The target was an anti-sigma factor antagonist from a Chloroflexota bacterium.

Target sequence: MHPLLDSKFIGRNTMVNITSDMQGNVAVIGVNGRIDGSSAPQLDDALQAAINGKHFKIVADLSGTEFMSSAGMRALLKARLAVQDKHGELRLAAPSDYLMDSLKLVGLDKLFHIFPSRGAALYDF

Starting nanobody, numbered sequentially along the chain: QVQLVESGGGLVQAGGSLRLSCAASGFTSSDFLMYWYRQAPGKEREWVAAILVSLDFSEYADSVKGRFTISRDNAKNTVYLQMNSLKPEDTAVYYCYVNLGADYWGQGTQVTVSA

Modelled complex:
């Protein structure tokens, strides 16, 4: 019996996977794949769901993020403003060097506290 | 030296409109997240709107969505807040703000909305 291949093994390429989890009172949003204009709404929905659930301490784990368009960066900035208004914080974890360069081009590196790992972003949050 | 100068405040009747300006100097405002805040008498200062031109981004507090519009004139290094359908609860001192590693606030401009 040949096992079924899931999408990541057959290289369905642009599969976006947004995960949500809680670590104590911190919402952890795993951002996986390529965030472009068509997939940025999924990121926005996950961030806004955490905020609507009254979780104003959020970590966006970017370790699996291959690419992020301006639409994805707008979703991050929108969530940052929303949690700041509630005295919370949106922290970024583990962006690739390529993604960090993209964040710097638009000045987002100065607007977020960015950590080298999910664990570092959660520490003392 | 970094400077933010607000103008355009005044007295207006409910339902009316005003346009506030924040003239920026000492930096290029399109490169940074620029904010409007307001402070009503006896209240804490609250966020109203923000713009980041490099991302074509603008966002608003719920209390002003659909009535206020933030914009920027690239040629004049100036951020605007168009305020329509004004209500008495919009009465406040309005401040322009930017973080450039340190906090920079304008002096504020008074908006008073009469019933």
């Amino acid at each position: 019996m040949h096992p079924l291949l899931d999408s990541k093994f057959i290289g369905r390429n642009t599969m976006v996977n947004i995960t949500s989890d809680m670590q104590g009172n911190v919402a952890v949003i795993g951002v996986n794949g390529r965030i472009d204009g068509s997939s940025a709404p999924q990121l926005d929905d996950a961030l806004q769901a955490a905020i609507n659930g009254k979780h104003f301490k959020i970590v966006a784990d970017l370790s699996g993020t291959e690419f992020m368009s301006s639409a994805g960066m707008r979703a991050l900035l929108k969530a940052r403003l929303a949690v700041q208004d509630k005295h919370g914080e949106l922290r970024l974890a583990a962006p690739s060097d390529y993604l960090m360069d993209s964040l710097k081009l638009v000045g987002l590196d100065k607007l977020f506290h960015i950590f080298p790992s999910r664990g570092a972003a959660l520490y003392d949050f | 030296q970094v400077q933010l100068v607000e103008s355009g405040g005044g007295l207006v009747q409910a339902g009316g409109s005003l346009r506030l300006s924040c003239a920026a100097s000492g930096f290029t405002s399109s490169d940074f997240l620029m904010y409007w805040y307001r402070q009503a008498p006896g209240k804490e200062r609250e966020w109203v709107a923000a713009i980041l031109v490099s991302l074509d981004f603008s966002e608003y507090a719920d209390s002003v969505k659909g009535r206020f519009t933030i914009s920027r004139d690239n040629a004049k290094n100036t951020v605007y807040l168009q305020m329509n359908s004004l209500k008495p609860e919009d009465t406040a001192v309005y401040y322009c703000y930017v973080n450039l590693g340190a906090d920079y606030w304008g002096q504020g401009t008074q908006v008073t909305v009469s019933a």

All structures and binding outcomes here were computed, and none was measured.

The first step changed the nanobody's leucine 33 to glycine and serine 54 to alanine, and the variant was predicted to bind much more weakly. Leu33, in CDR1, had packed against the target's Leu77 and Leu111, while Ser54, in CDR2, grazed its Val106. No reliable pose remained, possibly because glycine left that hydrophobic patch uncovered. The starting design remained the incumbent, the best so far.

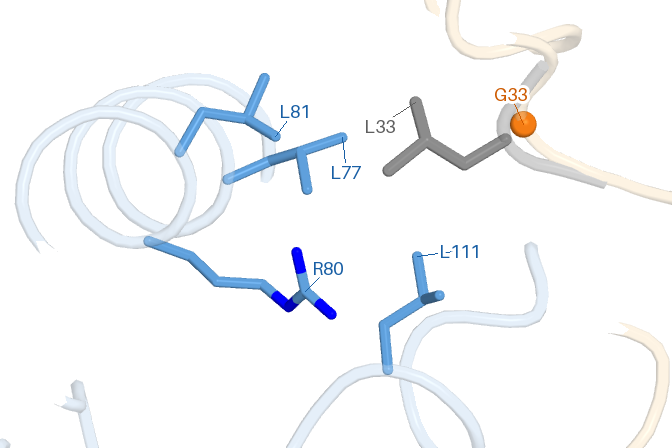
Leucine 33 to glycine near target Leu77, Arg80, Leu81 and Leu111, with the old side chain gray, the new residue orange and target residues blue. Each close-up shows one of several predicted models, with close polar atoms joined by dashes; the text counts only contacts that most of the models share.

Next came alanine 50 to leucine and glutamate 59 to tryptophan, which made predicted binding much weaker. Both CDR2 residues had lightly touched the target's Leu81, and Glu59 also its Lys78. The complex could no longer be modelled confidently, so light contact did not necessarily mean room for these larger side chains.

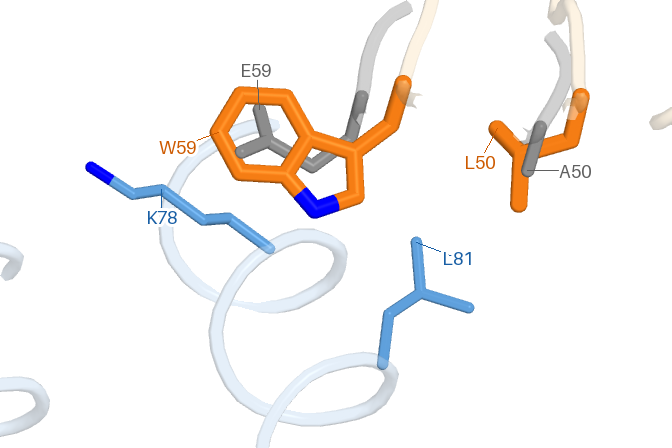
Alanine 50 to leucine and glutamate 59 to tryptophan beside target Lys78 and Leu81.

With leucine 52 to phenylalanine and phenylalanine 57 to lysine, the nanobody was expected to bind far more weakly. Leu52 had rested on the target's Leu77, and Phe57 on its Arg74, Leu77, Lys78 and Leu81. Lysine replaced a broad ring with a positive charge beside positive target residues, which may explain why no convincing pose emerged.

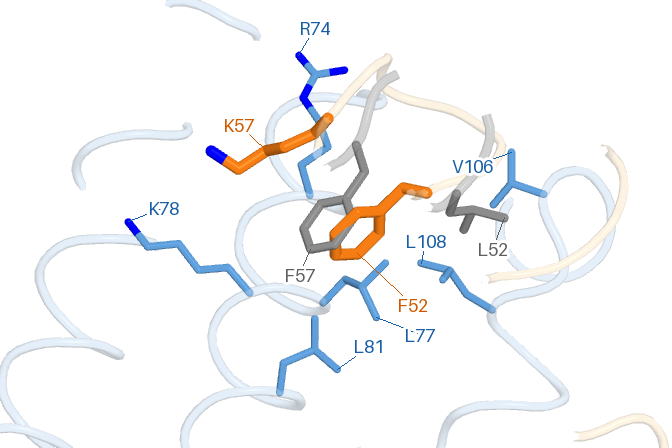
Leucine 52 to phenylalanine and phenylalanine 57 to lysine near target Arg74, Leu77, Lys78 and Leu81.

The fourth step, serine 30 to glycine with glycine 101 to serine, was predicted to weaken binding. Neither position, in CDR1 and CDR3 respectively, held a steady contact before or after. Yet the binder's Leu33 and Leu52 both lost their packing on target Leu77, suggesting that moving these flexible glycine sites had shifted the loops.

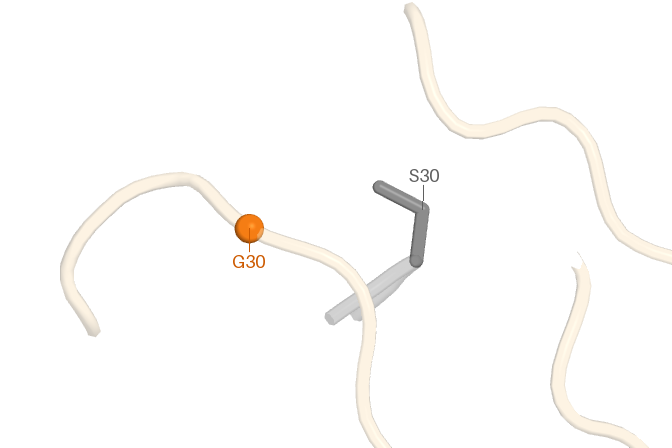
Serine 30 to glycine, with no target residue close enough to draw.

Leucine 100 to isoleucine and aspartate 103 to glutamate gave a design predicted to bind much more tightly. Neither the old nor the new CDR3 residues touched the target consistently, so the contacts did not explain the gain. Both conservative substitutions were carried forward in the new incumbent.

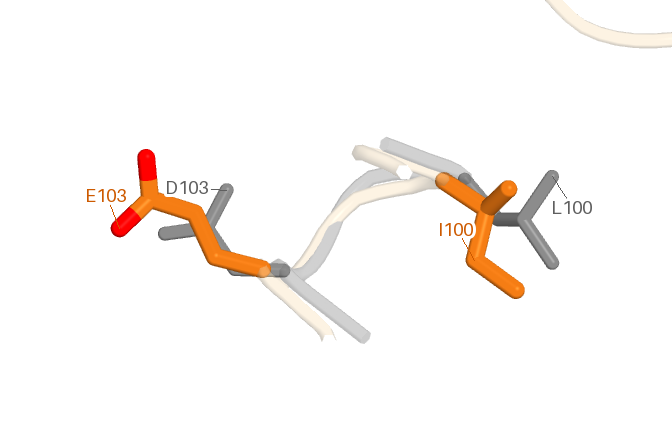
Leucine 100 to isoleucine and aspartate 103 to glutamate, with no target residue close enough to draw.

On that background, phenylalanine 57 to isoleucine and glutamate 59 to aspartate left predicted binding far weaker. Isoleucine was still hydrophobic, but perhaps could not cover the target's Arg74, Leu77, Lys78 and Leu81 as the flat ring had. Aspartate also shortened the reach toward target Lys78, and the variant had no dependable pose.

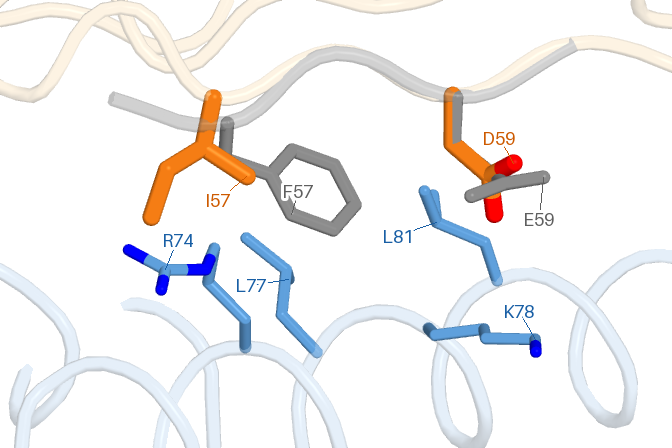
Phenylalanine 57 to isoleucine and glutamate 59 to aspartate near target Arg74, Leu77, Lys78 and Leu81.

Step seven paired leucine 33 to glutamate with phenylalanine 57 to glutamine and was predicted to bind much more weakly. Both original side chains had packed on the target's Leu77. Burying polar groups against a leucine costs them their bonds to water, a plausible reason that the placement became uncertain.

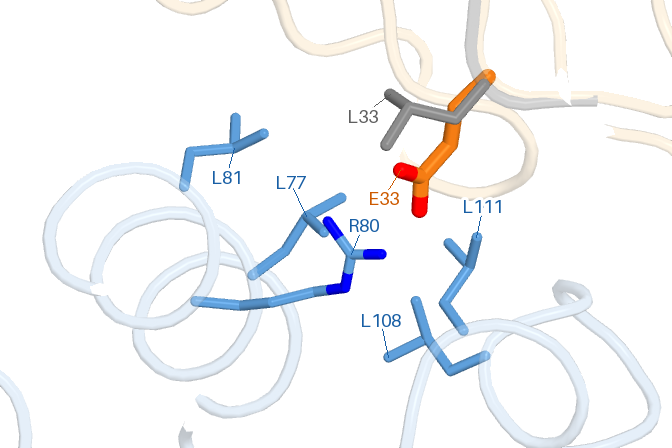
Leucine 33 to glutamate near target Leu77, Arg80, Leu81, Leu108 and Leu111.

Serine 54 to phenylalanine, together with glutamate 59 to tyrosine, also produced much weaker predicted binding. In the incumbent, Ser54 hydrogen-bonded to the backbone of target Val106. Phenylalanine kept the packing there but lost the bond, and the binder's Leu55 stopped packing on target Arg74. Tyr59 packed against the target's Lys78, Leu81 and Ala82, but this added contact apparently could not compensate.

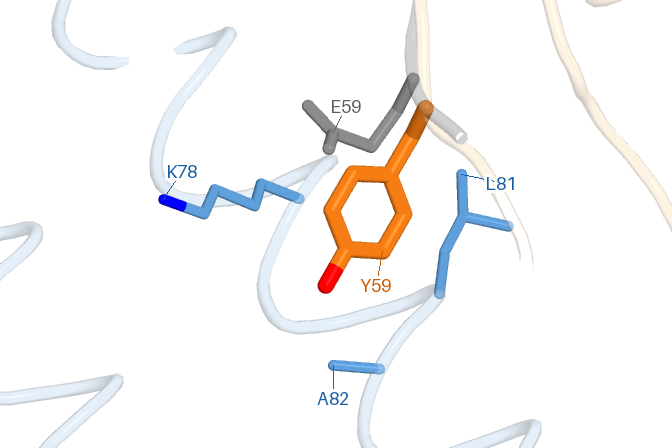
Glutamate 59 to tyrosine beside target Lys78, Leu81 and Ala82.

The variant with leucine 55 to glutamate and phenylalanine 57 to methionine was expected to bind far more weakly. Leu55, in CDR2, had nestled among the target's Ser70, Met73, Arg74, Val106 and Leu108, with its backbone hydrogen-bonded to Arg74. A charge probably suited this largely hydrophobic site poorly, while methionine lacked the flat face of Phe57. No credible pose was found.

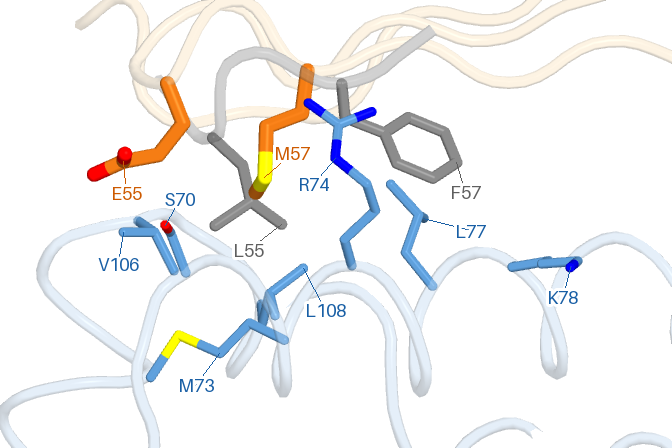
Leucine 55 to glutamate and phenylalanine 57 to methionine near target Ser70, Met73, Arg74, Leu77, Lys78, Val106 and Leu108.

In step ten, tyrosine 35 to aspartate and serine 54 to valine sharply weakened predicted binding. Tyr35 had hydrogen-bonded to the target's Arg80 while packing on its Leu81. Aspartate can pair with arginine but was probably too short to do both jobs, and valine had no hydroxyl for the backbone of target Val106. The pose became unreliable.

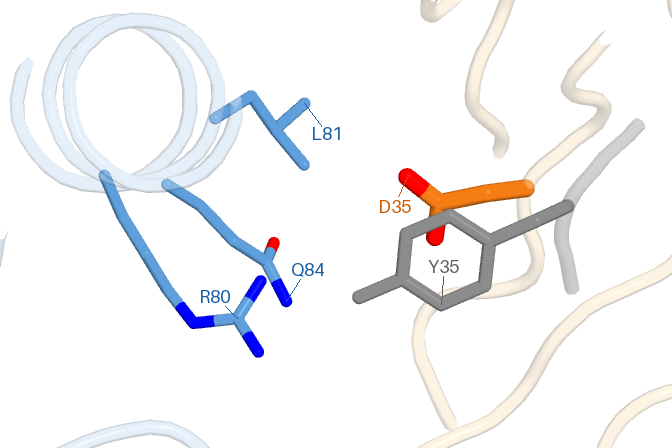
Tyrosine 35 to aspartate near target Arg80, Leu81 and Gln84.

Changing leucine 33 to phenylalanine and glutamate 59 to aspartate yielded a nanobody predicted to bind much more weakly. It could not be placed with confidence. The ring may have fitted the target's Leu77 and Leu111 less well than leucine, although Asp59 had already appeared in another weakened variant and could have been responsible.

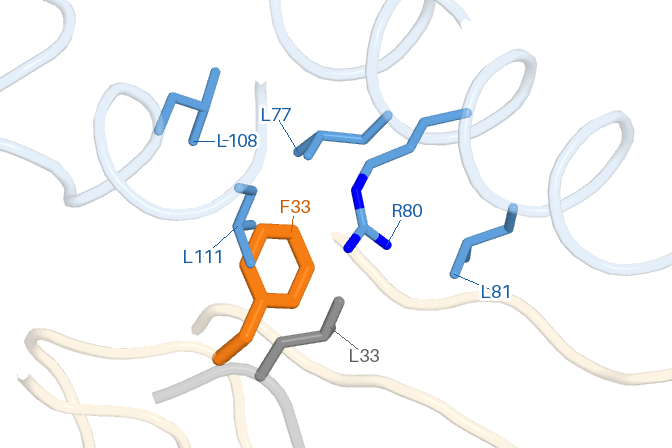
Leucine 33 to phenylalanine near target Leu77, Arg80, Leu81, Leu108 and Leu111.

For leucine 33 to valine with leucine 55 to glutamine, the prediction was again much weaker binding. Valine shortened the side chain reaching toward the target's Leu77 and Leu111, and glutamine brought a polar amide to its Met73, Val106 and Leu108. Either change could have cost the variant a well-defined pose.

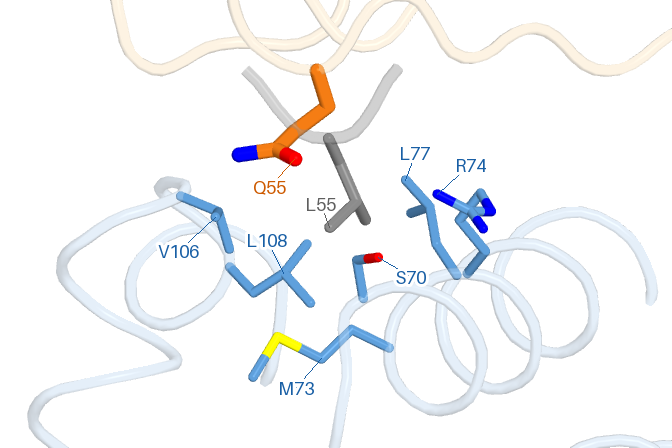
Leucine 55 to glutamine near target Ser70, Met73, Arg74, Leu77, Val106 and Leu108.

Step thirteen combined leucine 52 to tyrosine with phenylalanine 57 to glycine, and predicted binding became far weaker. Both original residues had covered the target's Leu77. A ring at 52 apparently could not stand in for the one removed at 57, and no trustworthy complex was obtained.

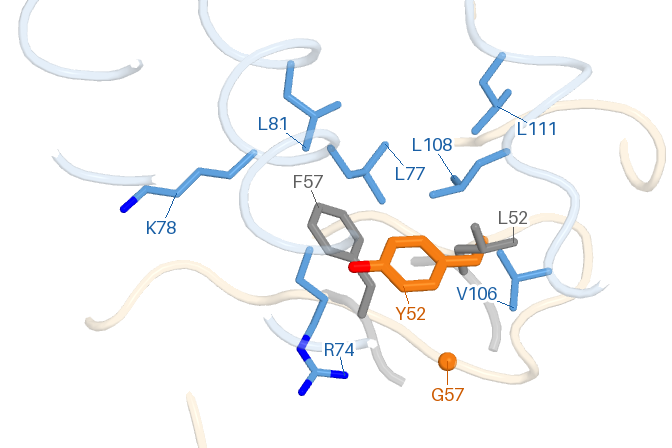
Leucine 52 to tyrosine and phenylalanine 57 to glycine near target Arg74, Leu77, Lys78 and Leu81.

Leucine 33 to phenylalanine returned alongside phenylalanine 57 to tyrosine, in a variant expected to bind much more weakly. Its pose was uncertain even though position 57 kept a ring for the target's Arg74, Leu77, Lys78 and Leu81. Because Phe33 was also present, the added hydroxyl could not be singled out.

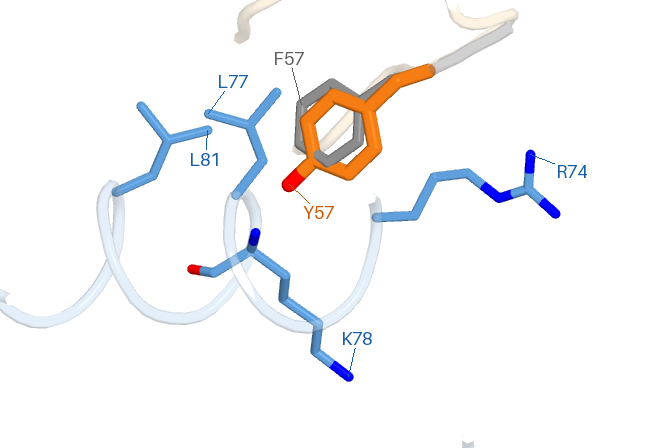
Phenylalanine 57 to tyrosine near target Arg74, Leu77, Lys78 and Leu81.

Serine 29 to isoleucine in CDR1 and valine 53 to glutamate in CDR2 were together predicted to tighten binding. Neither position made steady target contact before or after. Elsewhere, the binder's framework Tyr37 gained a hydrogen bond to target Gln84, and its Glu59 now packed on target Lys78, suggesting a subtle reseating. Both substitutions joined the incumbent.

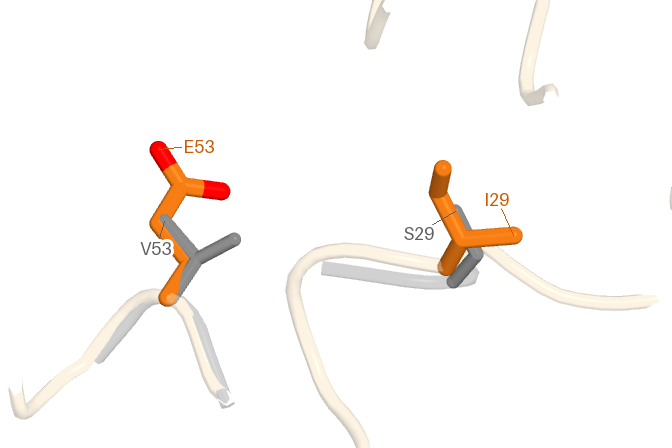
Serine 29 to isoleucine and valine 53 to glutamate, with no target residue close enough to draw.

From there, serine 54 to aspartate and leucine 55 to phenylalanine were predicted to make binding far weaker. Aspartate would not normally donate a hydrogen bond to the backbone of target Val106, as serine could. Phenylalanine may also have fitted poorly between the target's Met73, Val106 and Leu108. With no reliable pose, the incumbent stood.

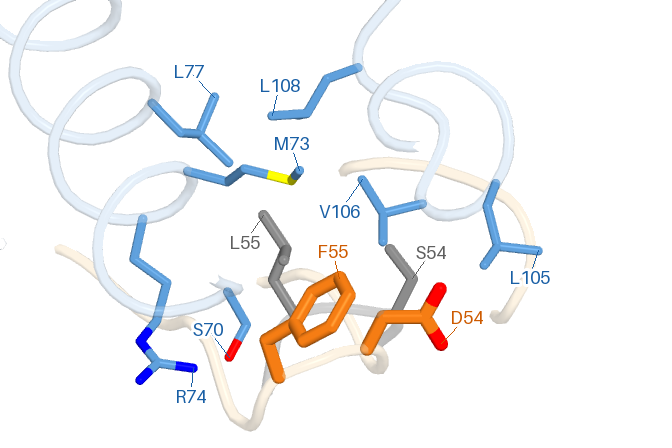
Serine 54 to aspartate and leucine 55 to phenylalanine near target Ser70, Met73, Arg74, Val106 and Leu108.

The best design carried serine 29 to isoleucine, valine 53 to glutamate, leucine 100 to isoleucine and aspartate 103 to glutamate. It had a confidently modelled interface and was predicted to bind much more tightly than the start.

Final sequence: QVQLVESGGGLVQAGGSLRLSCAASGFTISDFLMYWYRQAPGKEREWVAAILESLDFSEYADSVKGRFTISRDNAKNTVYLQMNSLKPEDTAVYYCYVNIGAEYWGQGTQVTVSA

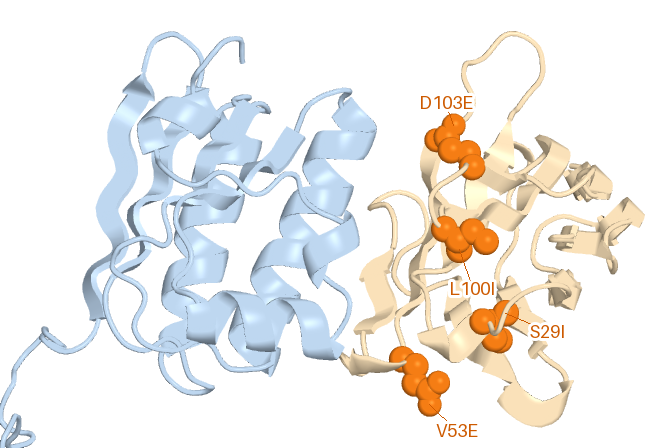
The final complex, with the target pale blue, the binder pale orange and the substituted side chains as orange spheres.

The predictions favored close-fitting hydrophobic side chains on this mostly helical target surface. The binder's Leu33 and Leu52 covered target Leu77, with Leu33 also reaching Leu111. Binder Leu55 lay among target Met73, Val106 and Leu108, while the binder's Phe57 spanned target Arg74, Leu77, Lys78 and Leu81, and its Trp47 met target Leu81 and Asp85. Around this core, the models favored hydroxyls on the binder's Tyr35, Tyr37 and Ser54 for the target's Arg80, Gln84 and Val106 backbone, respectively, and glutamate at binder position 59 beside target Lys78.

The predictions argued against adding charge or polarity to the hydrophobic core, resizing its side chains, or removing the hydroxyls at 35 and 54, although paired substitutions left individual effects unresolved. Both predicted gains came from positions without steady target contact, but so did one loss. The favored approach was therefore to preserve the contacting residues and vary those around them, checking that the packing on target Leu77 survived.